Target, outer membrane protein assembly factor BamE from Nitrobacteraceae: MRVLGVVALAAALCGCAFQRAQVAQDARAQMVGMSKEQVLACMGPPANKAAEGQTEVWSYNSGDGTVVASGSASYGSFSGRSSQRFCHINVVMSGGGVAAVNYQGPTGGLITAGEQCAYAVDPCVKKQ

Starting binder, a 122-residue nanobody (VHH): DVQLVESGGGLVQPGGSLRLSCAASGRTSDIPSMGWFRQAPGKEREFIGAIRLSNGYTYYALSEKGRFTISRDNSKNTLYLQMNSLRPEDTAVYYCAAIEKYRDTRNPELYWGQGTLVTVSS

Predicted structure:
Amino acid sequence: MRVLGVVALAAALCGCAFQRAQVAQDARAQMVGMSKEQVLACMGPPANKAAEGQTEVWSYNSGDGTVVASGSASYGSFSGRSSQRFCHINVVMSGGGVAAVNYQGPTGGLITAGEQCAYAVDPCVKKQ
Amino acid sequence: DVQLVESGGGLVQPGGSLRLSCAASGRTSDIPSMGWFRQAPGKEREFIGAIRLSNGYTYYALSEKGRFTISRDNSKNTLYLQMNSLRPEDTAVYYCAAIEKYRDTRNPELYWGQGTLVTVSS
């Protein structure tokens, strides 16, 4: 029961990470041209905002607190490491509309790059 | 295909409270976020806050922190804006909005309600 539930959850999380990576990639295309009001409605206010002339950069933080753990054992000791995944998002505005969406940070694994960014941008992207 | 109808506006004295409602109807299953905006006479439309429907997280404009609260009922078809400690500068038409975005172009924008007038005056 609980063991089966854990296995099913782990498999669902792997599939969800692929889907989230796709959402994040789709956001980079689909958000271009959105107004500031649309971004505020779907992402909320930015954590930071920088402006010069008609160019603005709205910065967001995204992630679910995922910790990727690895470890090794050797004689008389165990060594474990963990790292937290997250995404820093820059929404570049030009003339009042989104010109680009850029991601930075350890946003996912090898085949799921960007998946940590989806938590912030998902409301701005429609499912296919 | 999404229709939004605001209600609950009216005349209220400074320091008073008011709760606005927004009923969503039509094709509501594809709305990831809803929010509130307002427009005072002679000013640009101003963001108040929004709620992400998948998890209930709320976002607020910094200027409205602490006075306004966004909530929804269990059906997720009705959005509320609770406004406390109202001031004359809160006088505006209040709009409900919902974001929906498709890859095809049939309806990729914010849906807006007609608005409900809130007047704060003694």

The site joins two stretches of the target, E37 to P45 and Y119 to K126, each largely helical and ending in a loop. On the first, binder framework residue R45 forms a salt bridge with target E37, against which binder F37, L110 and W112 also pack. Binder F47 meets target L40, while binder S33 hydrogen-bonds to the backbone of target A41 and binder A50 rests against that residue. Binder Y59 covers target M43, G44 and P45, and binder I99 lies against target Q38 and C42.

On the second stretch, binder P32 and R52 contact target P123, with R52 also hydrogen-bonding to the backbone of target Y119 and A120. Binder K101 lies against target K126.

Numbering is sequential along each chain and follows no antibody scheme. Below, residues belong to the binder unless assigned to the target. All structures and changes in binding are computed predictions, and none has been measured. Each candidate is built on and compared with the baseline, the best design up to that point.

## Candidate 1: I99L

I99L, in CDR3, lowers predicted affinity. Isoleucine packs against target Q38 and C42, and leucine offers the same volume with different branching. The variant cannot be placed reliably on the target, so the cause is unclear. The starting design remains the baseline.

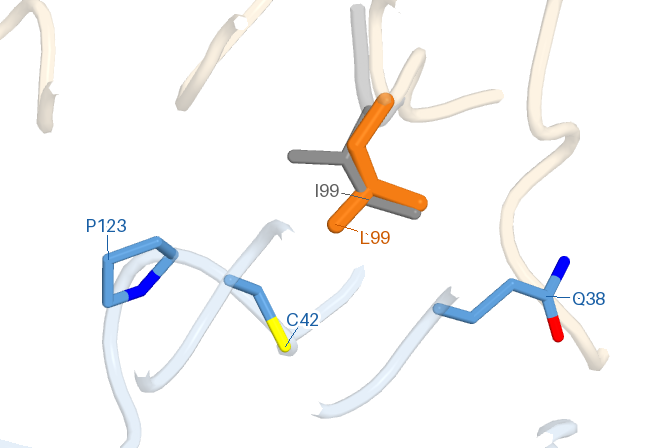
I99L beside target Q38, C42 and P123, with the old side chain in gray, the new one in orange and target residues in blue. These views use one predicted model apiece and draw its polar contacts as dashes; the discussion ignores those that don't recur across predictions.

## Candidate 2: Y59D+R103H

Y59D+R103H gives lower predicted affinity and is dropped. In CDR2, a short carboxylate replaces the ring covering target M43, G44 and P45. In CDR3, histidine replaces an arginine that only grazes target K126 and Q128. Lost aromatic packing is a plausible cause, but the variant's binding geometry is uncertain and neither mutation is isolated.

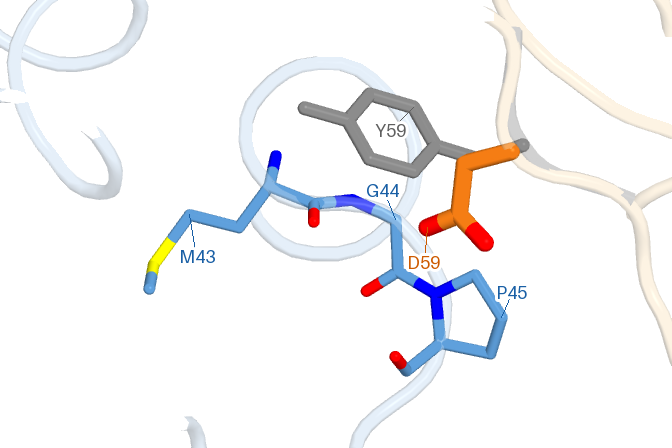
Y59D laid onto the baseline pose, with target M43, G44 and P45.

## Candidate 3: P32L+R52Y

With P32L+R52Y, predicted affinity is lower, and the baseline stands. P32 in CDR1 and R52 in CDR2 both contact target P123. Tyrosine probably cannot reproduce arginine's hydrogen bonds to the backbone of target Y119 and A120, although no dependable model of the complex is available to show this.

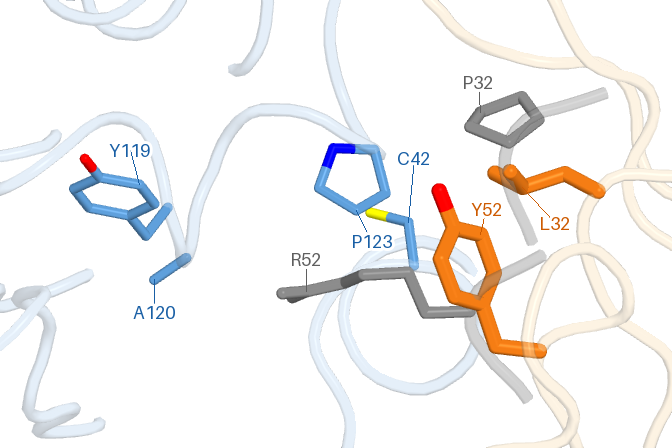
P32L+R52Y with target C42, Y119, A120 and P123.

## Candidate 4: P32L

P32L alone also lowers predicted affinity and is not kept. Proline lies against target P123 and restricts the CDR1 backbone, so a larger, more flexible leucine may disturb either the fit or the loop shape. Its placement is unresolved, and the result leaves the separate effect of R52Y unknown.

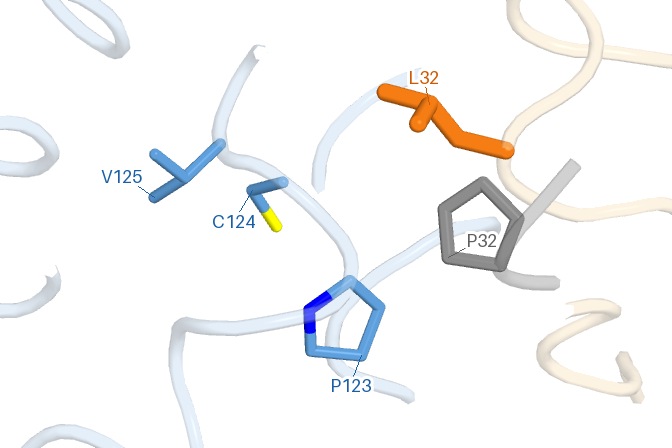
P32L near target P123, C124 and V125.

## Candidate 5: I99H+K101T

For I99H+K101T, predicted affinity falls below the baseline, which is retained. A polar ring replaces the aliphatic contact with target Q38 and C42, and a short, branched threonine replaces the lysine that reaches target K126. Either could impair CDR3 packing, but the modelled complex is too uncertain to tell.

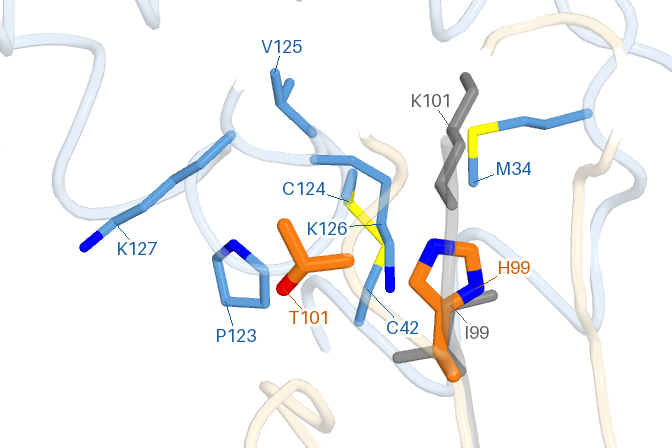
I99H+K101T laid onto the baseline pose, with target M34, C42 and P123 to K127.

## Candidate 6: Y59F+K101E

Y59F+K101E has lower predicted affinity and is set aside. Phenylalanine retains the ring that covers target M43 to P45 in the baseline but lacks its hydroxyl. Glutamate reverses the charge beside target K126, which might seem favorable, yet the pair brings no net benefit. No reliable geometry emerges, and the cost cannot be assigned to either mutation.

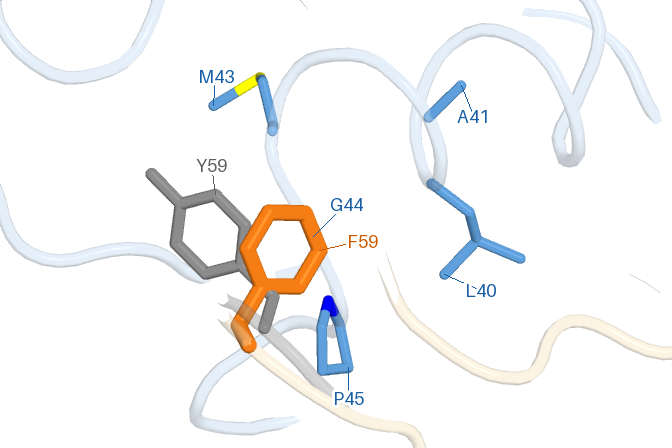
Y59F laid onto the baseline pose, with target L40, A41 and M43 to P45.

## Candidate 7: R52V+R103N

R52V+R103N lowers predicted affinity, leaving the baseline unchanged. Valine has no side-chain donor for the backbone of target Y119 and A120, whereas R103 has only marginal contact to lose. This suggests that position 52 matters more, though the mutations are coupled and the variant's position on the target is uncertain.

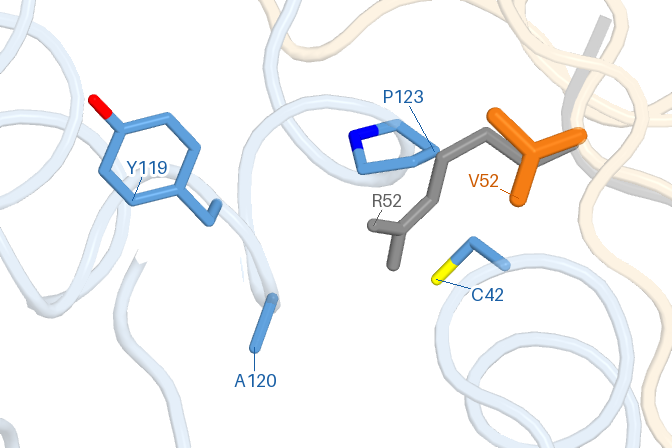
R52V laid onto the baseline pose, with target C42, Y119, A120 and P123.

## Candidate 8: K101Q

K101Q raises predicted affinity and becomes the baseline. Where lysine lay against target K126, glutamine hydrogen-bonds to the backbone of target D122 and V125 and packs against target V125 and K127. A neutral amide probably suits this segment because it can engage exposed backbone without bringing positive charge near the target's lysines.

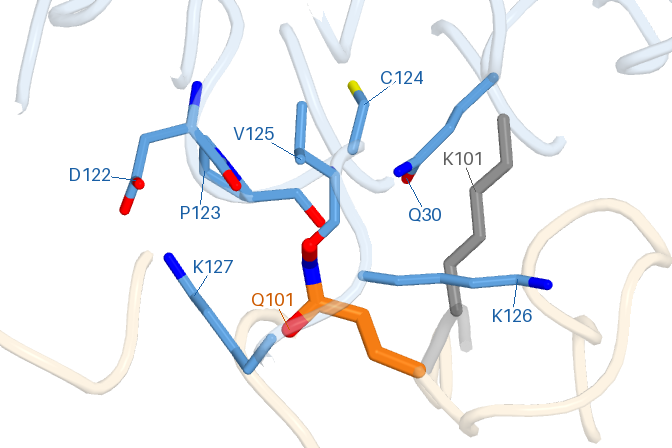
K101Q with target Q30 and D122 to K127.

## Candidate 9: Q101L+R106P

With Q101L+R106P, predicted affinity is higher again, and both mutations are carried forward. Leucine trades glutamine's hydrogen bonds for packing against target C124, V125 and K126. Further along CDR3, the backbone hydrogen bond from R106 to target K126 gives way to light proline contact with target Q30 and K126. Nonpolar packing, a stiffer loop or both may account for the gain.

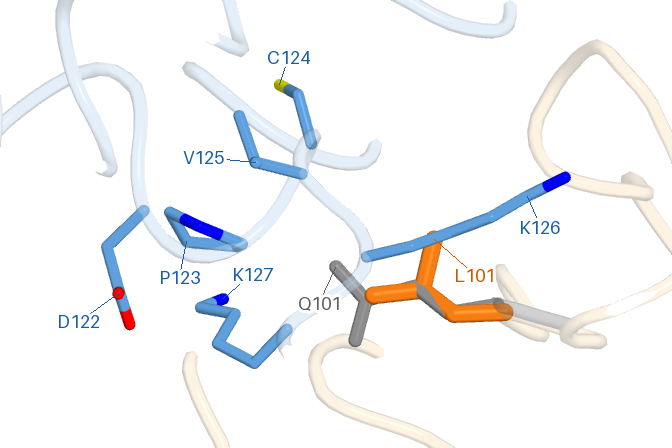
Q101L alongside target D122 to K127.

## Candidate 10: N107T

N107T leaves predicted affinity about the same and is not adopted. This CDR3 asparagine only brushes target Q30, V32 and K126, and threonine is similarly loose against target Q30, V32, G33 and M34. Neither side chain appears to contribute much.

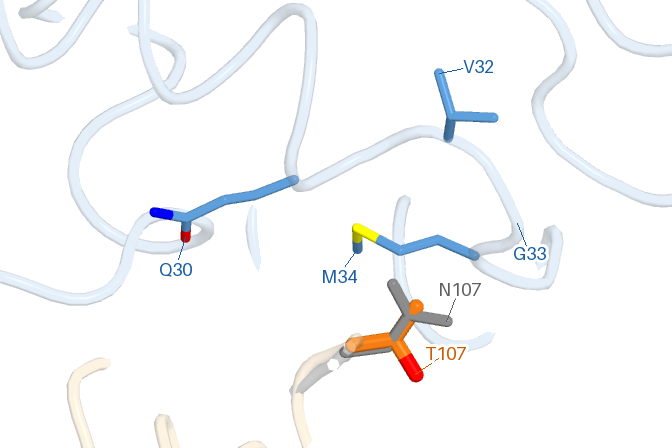
N107T near target Q30, V32, G33 and M34.

## Candidate 11: I99L

I99L, now made alongside L101 and P106, gives higher predicted affinity and joins the baseline. Leucine contacts target Q38 and C42 just as isoleucine does, so any advantage presumably lies in finer shape matching. The same mutation was unfavorable in candidate 1, indicating that its effect depends on the rest of CDR3.

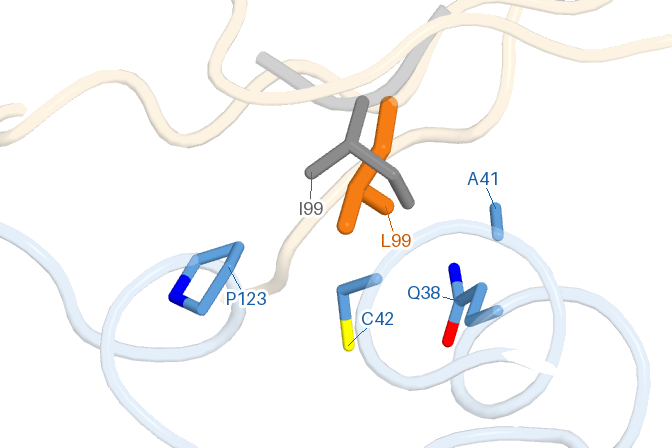
I99L with target Q38, A41, C42 and P123.

## Candidate 12: L110I

L110I makes predicted affinity much lower and is rejected. Near the end of CDR3, isoleucine still contacts target E37 and Q38, but the salt bridge from R45 to target E37 disappears. Branching closer to the backbone may upset the arrangement around that glutamate, making a conservative exchange costly.

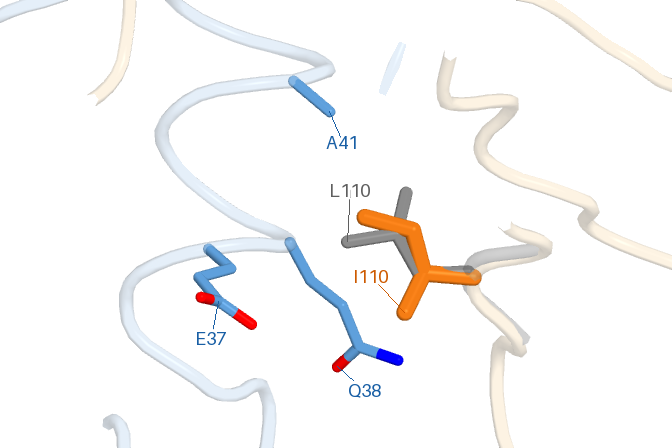
L110I with target E37, Q38 and A41.

## Candidate 13: P108G

After P108G, predicted affinity is essentially unchanged, and proline is kept. This CDR3 position loses its packing against target M34 and its backbone hydrogen bond to target Q38, which glycine merely skims. Elsewhere, F47 loses contact with target P45, while Y59 gains a hydrogen bond to the backbone of target A41. These changes may offset one another.

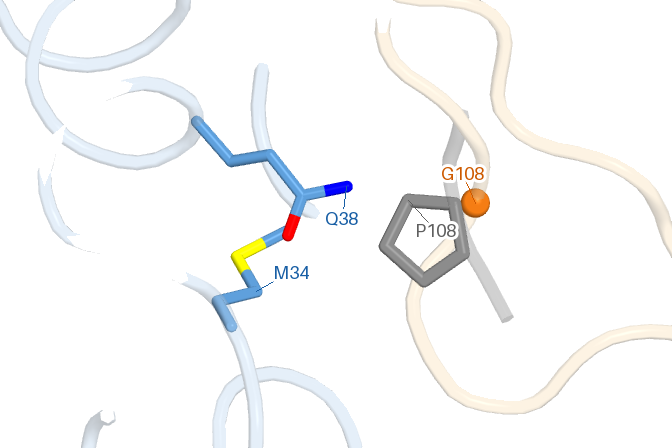
P108G beside target M34 and Q38.

## Candidate 14: N107E

N107E lowers predicted affinity and is discarded. In this baseline asparagine has no persistent target contact, and glutamate makes only a glancing one with target K126, without a salt bridge. F47 loses contact with target P45, but that also happens with the neutral P108G, so the contacts do not explain the decline.

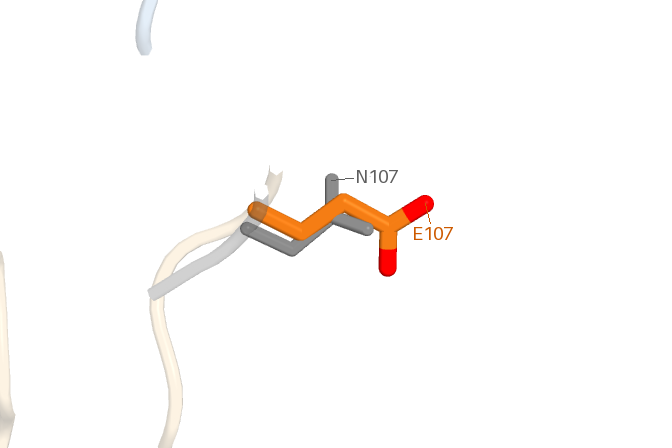
N107E, with no target residue close enough to be drawn.

## Candidate 15: P32A+N107G

For P32A+N107G, predicted affinity is far lower, and neither mutation is kept. Alanine scarcely reaches target P123, and glycine only grazes target K126. The salt bridge from R45 to target E37 is lost, although Y59 gains a hydrogen bond to the backbone of target A41. A need for proline at 32 would agree with P32L, but added CDR3 flexibility from glycine may also contribute.

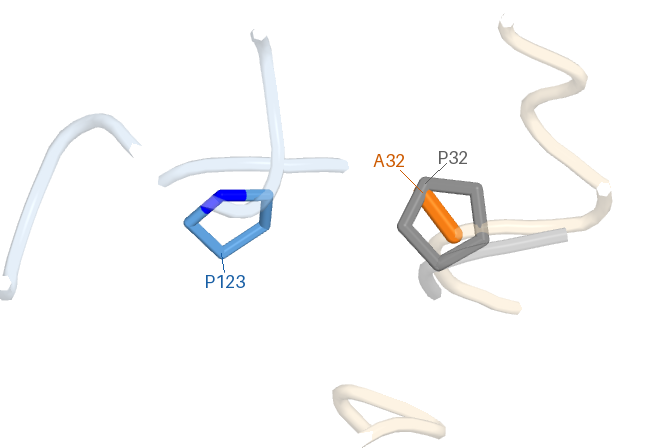
P32A beside target P123.

## Candidate 16: Y102R

Y102R yields higher predicted affinity and enters the baseline. Both side chains make only slight contact with target K126. However, neighboring R103 now packs against target K127, while F47 loses contact with target P45. The benefit is probably indirect, perhaps through a shift in this part of CDR3.

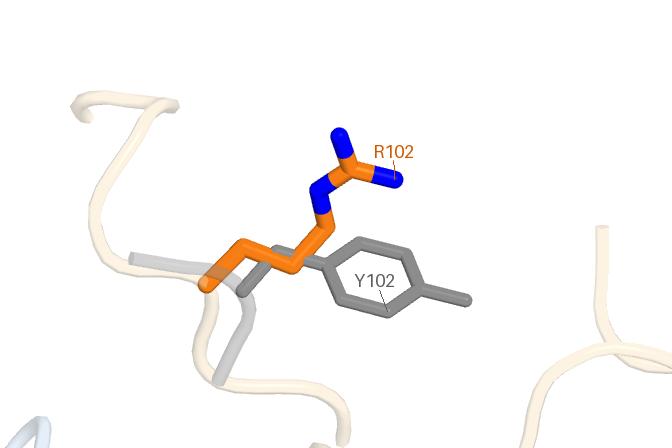
Y102R, with no target residue near enough to be shown.

## Candidate 17: P108L

P108L sharply lowers predicted affinity, so the baseline holds. Leucine preserves the backbone hydrogen bond to target Q38 but packs against target C124 instead of target M34 and Q38, and R103 loses its contact with target K127. Since glycine was tolerated here on the previous baseline, excess bulk is a likelier cause than the loss of proline's rigidity.

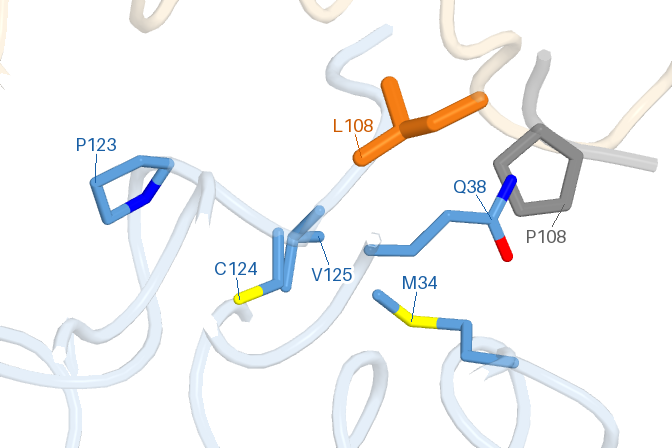
P108L with target M34, Q38 and P123 to V125.

## Final design and site preferences

The best design is candidate 16, which carries I99L+K101L+Y102R+R106P relative to the start. Its predicted affinity is far higher than that of the starting design, and its interface is modelled with confidence.

Final sequence: DVQLVESGGGLVQPGGSLRLSCAASGRTSDIPSMGWFRQAPGKEREFIGAIRLSNGYTYYALSEKGRFTISRDNSKNTLYLQMNSLRPEDTAVYYCAALELRRDTPNPELYWGQGTLVTVSS

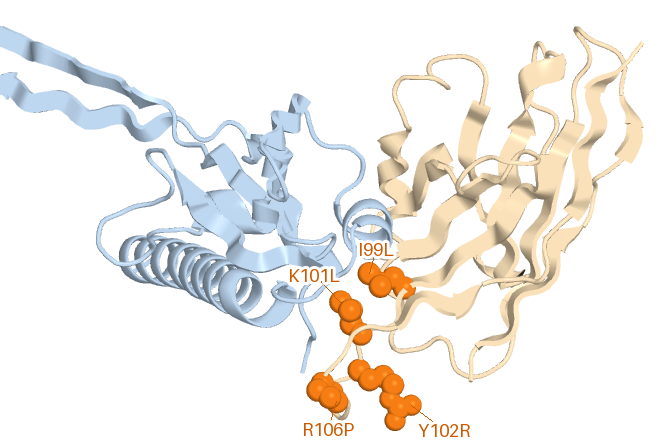
The final complex, with the target in pale blue, the binder in pale orange and side chains that differ from the start as orange spheres.

Around target E37, the predictions favor a salt bridge from R45, with F37, L110 and W112 packed alongside. Both candidates that specifically lose this bridge have much lower predicted affinity. Further along, F47, A50 and S33 engage target L40 and A41. Y59 provides a ring over target M43 to P45 and hydrogen bonds to the backbone of target A41 and C42. Position 99 suits an aliphatic side chain, with leucine preferred once L101 and P106 are present.

On the second stretch, the predictions favor keeping P32 against target P123 and R52 as a donor to the backbone of target Y119 and A120. Position 101 does better with glutamine than lysine, and best with leucine, tested together with P106, against target C124 to K126. With arginine at 102, R103 packs against target K127 and Q128, and in the final model the backbone at T105 and P106 hydrogen-bonds to target K126. Compact P108 fits against target M34 and Q38.

The predictions argue against leucine at 32 or 108, isoleucine at 110 and glutamate at 107. Replacing R52 or Y59 is also disfavored, although that evidence comes only from paired mutations.